# Side-chain swaps in a nanobody against a Helicobacter Spx/MgsR regulator

How do you cover a surface that mixes charged glutamates with greasy valines and isoleucines? Carboxylates need water or polar partners, while hydrocarbon prefers burial. That was the problem posed by this site on a Helicobacter Spx/MgsR family transcriptional regulator. All structures and binding outcomes here were computed, and none was measured.

Target: MELIVYGIKNCNSMKKAFAFLDENDIAYRFHDFKKERLDLESLKAILECISLENLINTKGTTYKKLKEQGIKDITPEVVLQNLSVIKRPLIVSYENGVIQKVTIGLQHLEELL

Starting nanobody: EVQLVESGGGLVQPGGSLTLSCAASGFPVSLFQTAWYRQAPGKKRELVAGITSAGRTGYDDSVKGRFTISRDNAKNSVYLQMNSLRAEDTAVYYCARPAPNSGGPVEFVWGQGTLVTVSS

Folding the sequences together gives this model.
């Protein structure tokens, strides 16, 4: 089982997620949206499990900037170009290349145990 | 309505082969990852093999080199070719895909299962 934590490092929710995983001895890899791109195939796989409208943070500054720029519909392509619009933490469990679990935020971290 | 129906199970001798089929209806099989799971009596259901919507495959170490997952988009089906079967492969085999939800944990759509018995 491989666990990938997606997000941006300087965030209280991310710190809490890391602490939870560390306290429970759960191995993970951090995918920092400020340092690494996300490919379309990975985003599409995640979208098989979570709808796009539930993946997007509509209350954050990135979403507001996109709306101010006149972008009406947030598509997967727009998301790939603006990864900070993704709710964080986004945590995905993979086993042999297929997704087994997805959580957003802190409410469902115990599903990763 | 979304459904998955497994078939192809049966009784086979050690070293034998079987092909399992997972017929999908209500959605194009090419748009979702599909995985085969198995459950032996008294054990947890475990992942055997998976194929992503992009066609990438993955296998549990216990079946690598013996089992092959494949997808036929024209027949809207996923297959598991099982070769060099062993007694420990005896289980009910299920296929599954994700069921997207509005939030929370990933849920799966499961088939009813097909029994594979490997016995002399």

Each candidate carried one swap in the nanobody and was compared with the template, meaning the best design so far.

## V106K

With V106K present, the binder's predicted hold loosened sharply. In CDR3, Val106 had nestled against target Cys49, Lys101 and Val102, whereas the lysine candidate could not be placed reliably. A long, charged chain probably suited this snug spot poorly, especially beside the target's own lysine.

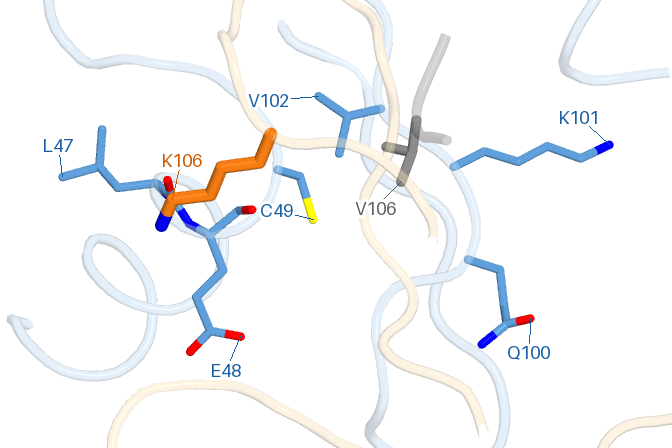
V106K laid onto the template's pose, with the old side chain gray, the new one orange and target residues, including Cys49, Lys101 and Val102, blue. The close-ups each come from a single predicted structure, whose polar contacts are dashed; some don't hold up in repeat predictions, and the text doesn't count them.

## P100Y

Given P100Y, the candidate was expected to fall far short of the template. CDR3's Pro100 had rested against target Glu48. Tyrosine kept that contact, reached Cys49, Ile50 and Ser51, and hydrogen-bonded to the target's Leu47 backbone, while binder Gln33 lost contact with target Val98. The mostly added contacts did not explain so large a drop.

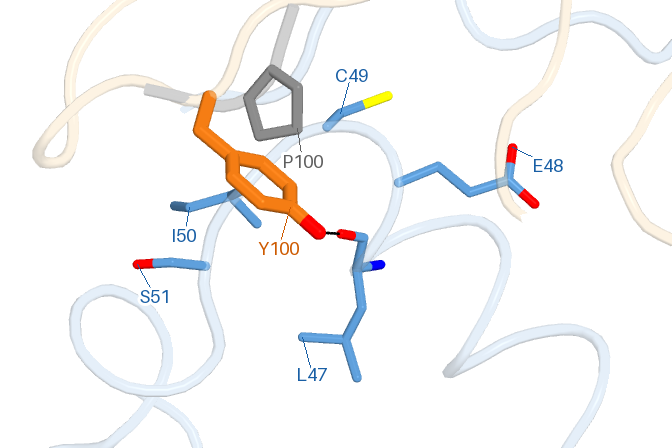
P100Y beside target Leu47 through Ser51.

## G50L

As for G50L, modelled binding suffered badly. Gly50 in CDR2 had only grazed target Val98, and leucine left no dependable binding arrangement. There may have been no room for a branched side chain.

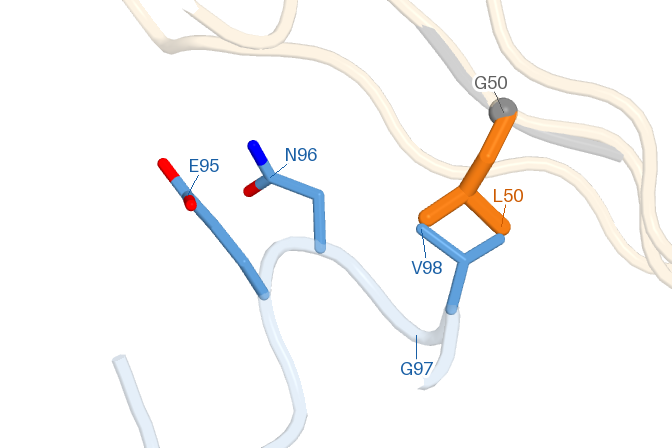
G50L laid onto the template's pose, with target Glu95 through Val98.

## P98Y

P98Y was predicted to weaken binding greatly. Pro98 in CDR3 had sat against target Glu48 and Cys49, but with tyrosine the binder's placement became uncertain. Proline's compact ring plausibly both fitted against this helix and restrained the loop.

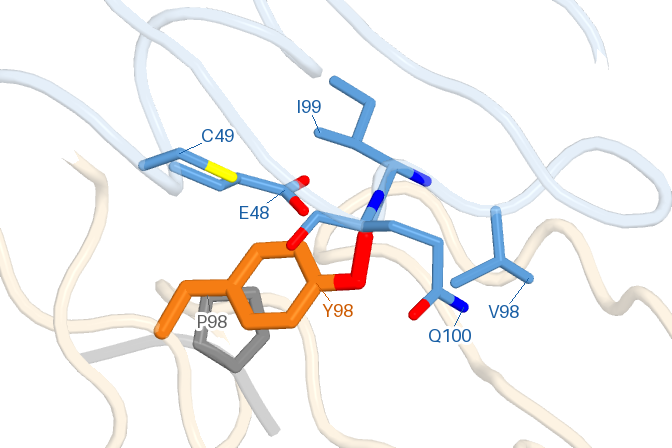
P98Y with target Glu48, Cys49 and Val98 through Gln100.

## G58L

Built from the template, G58L was the weaker predicted binder. CDR2's Gly58 had skimmed target Asn96, and leucine added only glancing contact with Gly97 and Val98. CDR3 gained contacts, including backbone hydrogen bonds, but binder Gln33 lost its hold on target Ile99, and binder Ser53 its hydrogen bond to target Glu48. Those losses may have outweighed the gains.

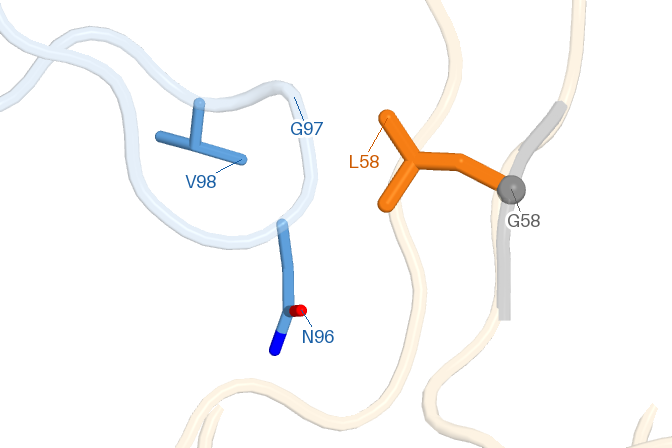
G58L near target Asn96 through Val98, with the template laid onto the new pose.

## F108S

With F108S, computed affinity fell steeply. The ring of CDR3's Phe108 had lain against target Gln100, and the serine candidate found no convincing orientation. A small hydroxyl group presumably could not replace that broad surface.

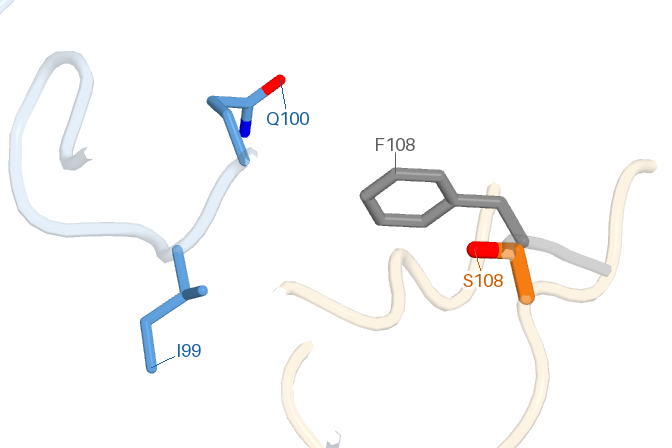
F108S laid onto the template's pose, with target Ile99 and Gln100.

## S102H

With S102H in place, the predicted grip held about steady. Ser102 in CDR3 had hydrogen-bonded through its backbone to target Asn54. Histidine kept that bond and added side-chain packing and hydrogen bonding to the same residue, with no evident benefit. The template kept serine.

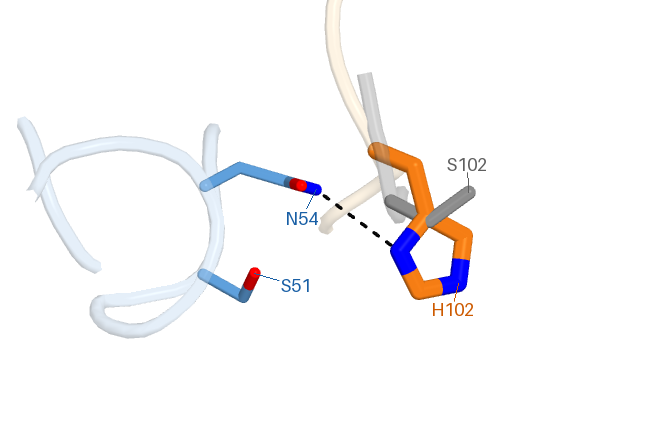
S102H with target Ser51 and Asn54.

## P98H

Given P98H, expected binding fell well below the template's. Proline's fit against target Glu48 and Cys49 gave way to an unreliable complex. Histidine is smaller than tyrosine, but may still have been too bulky, and it likewise lacks proline's backbone constraint.

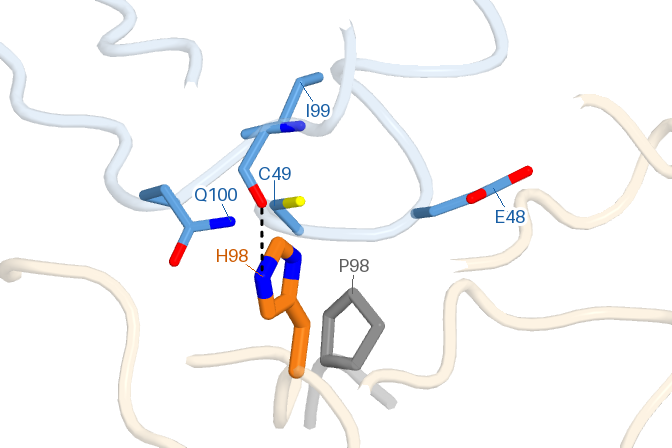
P98H with target Glu48, Cys49, Ile99 and Gln100.

## P100R

In the case of P100R, modelled binding was essentially unaffected. Arginine traded proline's contact with target Glu48 for Ile50, Ser51 and a hydrogen bond to the target's Leu47 backbone. Tyrosine had made similar contacts, so its penalty perhaps came from its rigid ring rather than from losing proline. The template retained Pro100.

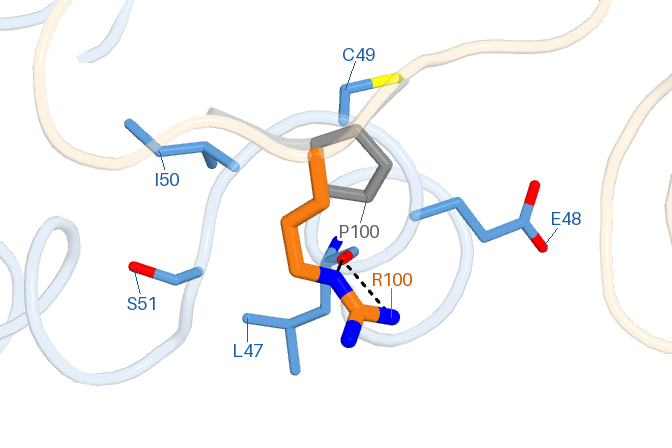
P100R beside target Leu47 through Ser51.

## N101T

N101T was predicted to leave binding roughly unchanged. CDR3's Asn101 had lightly brushed target Cys49, Ile50, Ser51 and Asn54, while threonine paired its backbone with those of Cys49 and Ser51. These hydrogen bonds brought no clear advantage, and the swap was not kept.

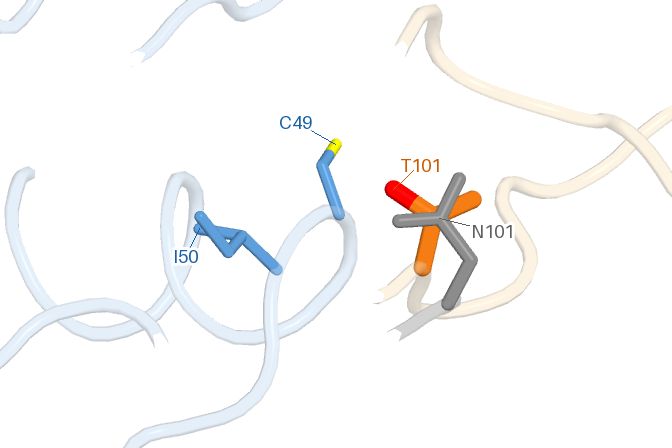
N101T with target Cys49 and Ile50.

## P98F

The P98F candidate came out as a much weaker predicted binder. Where proline had met target Glu48 and Cys49, phenylalanine yielded no trustworthy placement. Since this ring is nonpolar, the polarity of tyrosine and histidine was unlikely to have been their main problem.

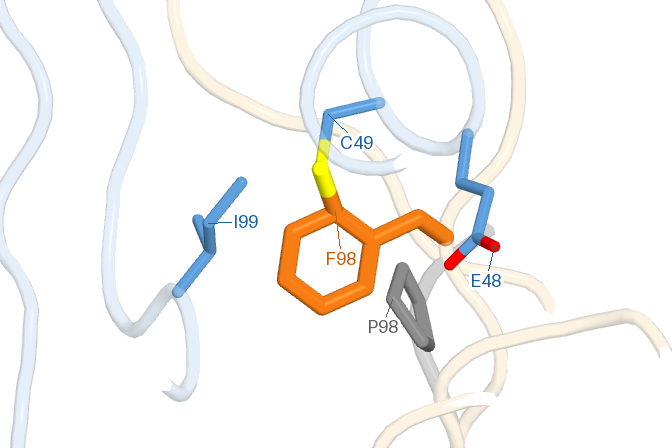
P98F with target Glu48, Cys49 and Ile99.

## S102R

With S102R, predicted affinity rose. Arginine lay against target Asn54, giving up serine's backbone hydrogen bond. Binder Asn101 and Gly104 gained backbone-to-backbone bonds with target Cys49 and Val102 respectively, and binder Val106 shifted its packing from target Val102 to Gln100. Binder Tyr59 lost its bond to target Asn96, and binder Pro105 its contact with target His108.

Arginine may have helped CDR3 settle differently, and its charge may have suited the glutamate-rich site better than serine or mostly neutral histidine, although no salt bridge appeared. This candidate became the template.

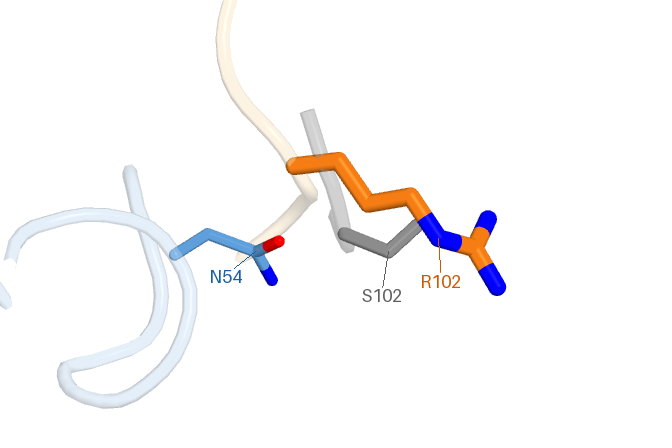
S102R beside target Asn54.

## Q33L

Once Q33L was added, the modelled hold slackened drastically. CDR1's Gln33 had hydrogen-bonded through its backbone to target Glu48, and the leucine candidate had no well-defined position on the target. Leucine could in principle make that bond, so glutamine's polarity or shape probably mattered too.

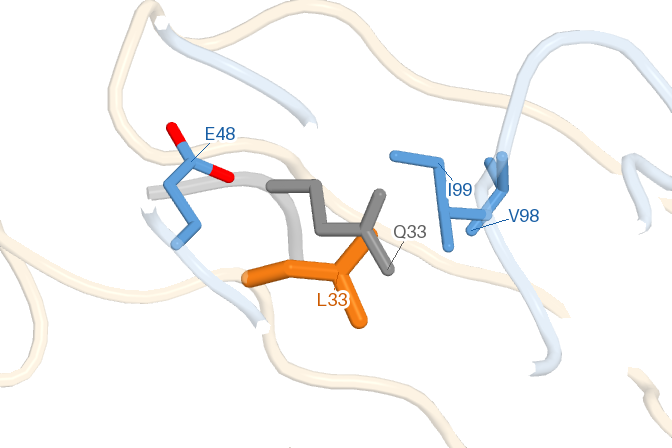
Q33L with target Glu48, Val98 and Ile99.

## L31S

Given L31S, the candidate was expected to surpass the template in binding. Both leucine and serine at this CDR1 position made only marginal contact with target Glu48, so contacts did not explain the gain. A small polar residue may simply have suited the interface's edge. Ser31 joined Arg102 in the template.

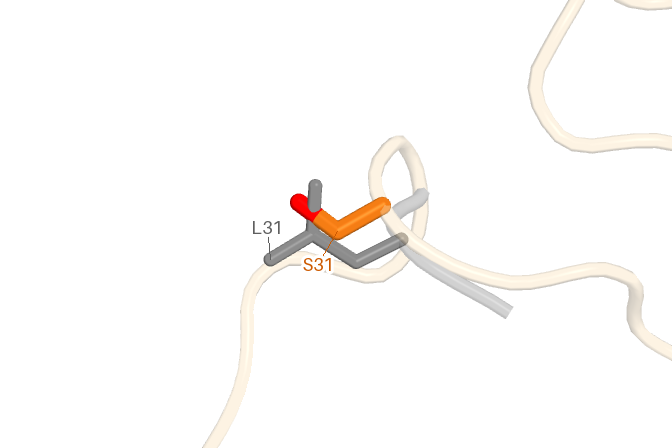
L31S, with no target residue near enough to draw.

## Q33D

As for Q33D, predicted binding suffered heavily. The backbone bond to target Glu48 disappeared, and aspartate put a negative charge near that glutamate. The binder shifted, separating its Ala35, Ser53 and Ala54 from target Val98, Glu48 and Glu41 respectively. Repulsion likely contributed, and together with Q33L this suggested a preference for a neutral polar side chain.

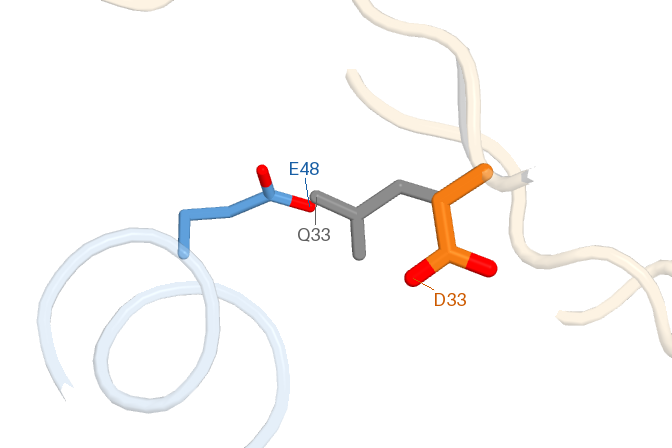
Q33D near target Glu48, with the template laid onto the new pose.

## A35H

A35H was predicted to weaken binding severely. Like CDR1's Ala35, histidine leaned on target Val98, and binder Gln33 even gained a hydrogen bond to target Glu48. The contacts offered no explanation, though crowding by the larger ring was possible.

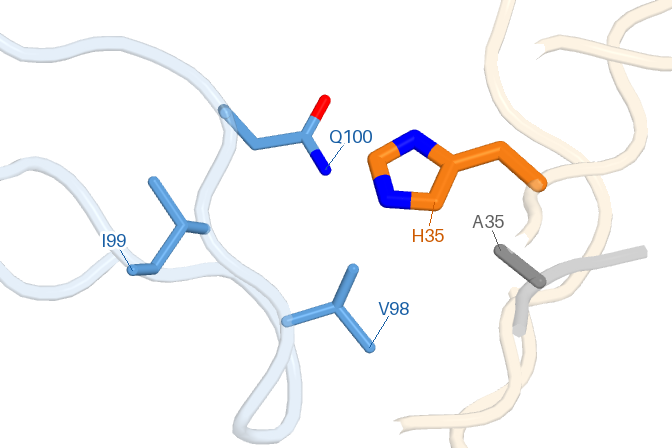
A35H with target Val98 through Gln100.

## P98W

Made from the template, P98W was by a wide margin the weaker predicted binder. Proline's contacts with target Glu48 and Cys49 were replaced by no credible arrangement. As with the other aromatics, excess bulk or lost loop rigidity was the likely cause.

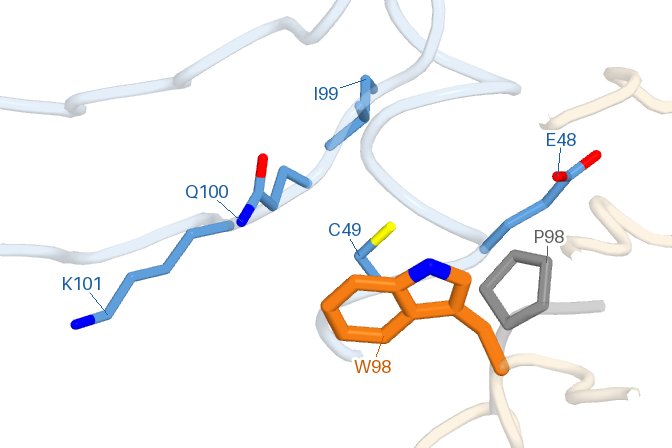
P98W with target Glu48, Cys49 and Ile99 through Lys101.

## What this target wants from a binder

The best design combined L31S and S102R and was predicted to bind far better than the start.

Its sequence: EVQLVESGGGLVQPGGSLTLSCAASGFPVSSFQTAWYRQAPGKKRELVAGITSAGRTGYDDSVKGRFTISRDNAKNSVYLQMNSLRAEDTAVYYCARPAPNRGGPVEFVWGQGTLVTVSS

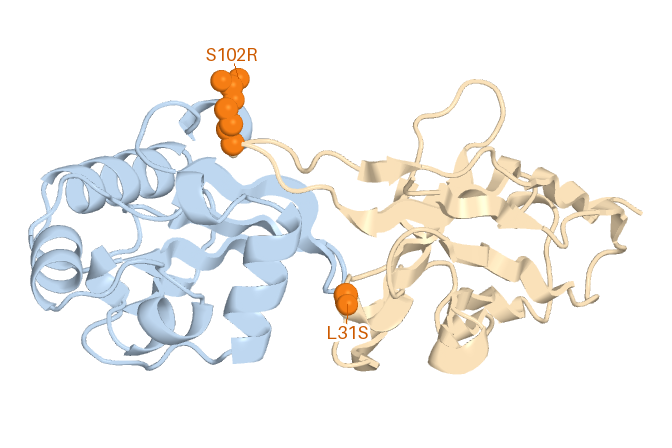
The final complex, with the target pale blue, the binder pale orange and the side chains changed by L31S and S102R as orange spheres.

The predictions favored surrounding target Glu48 with binder Phe32, Gln33, Ser53, Pro98 and Pro100, while binder Arg56 formed a salt bridge with target Glu41. Along the target strand from Val98 to Val102, they favored nonpolar binder residues: small Ala35, branched Val106 and aromatic Phe108. Binder Tyr37 hydrogen-bonded to target Gln100, and CDR3 added backbone pairing through residues 101, 104 and 106. Binder positions 32, 37, 53 and 56 were never varied, so their roles rested on modelled contacts alone.

Among the other swaps, the predictions preferred compact proline at binder position 98, neutral polar glutamine at 33, arginine at 102 and serine at 31, and tolerated arginine at 100 and threonine at 101. They disfavored aromatics at 98, tyrosine at 100, added bulk at 35, 50 and 58, leucine or aspartate at 33, lysine at 106 and serine at 108. Extra contacts alone were a poor guide to predicted binding.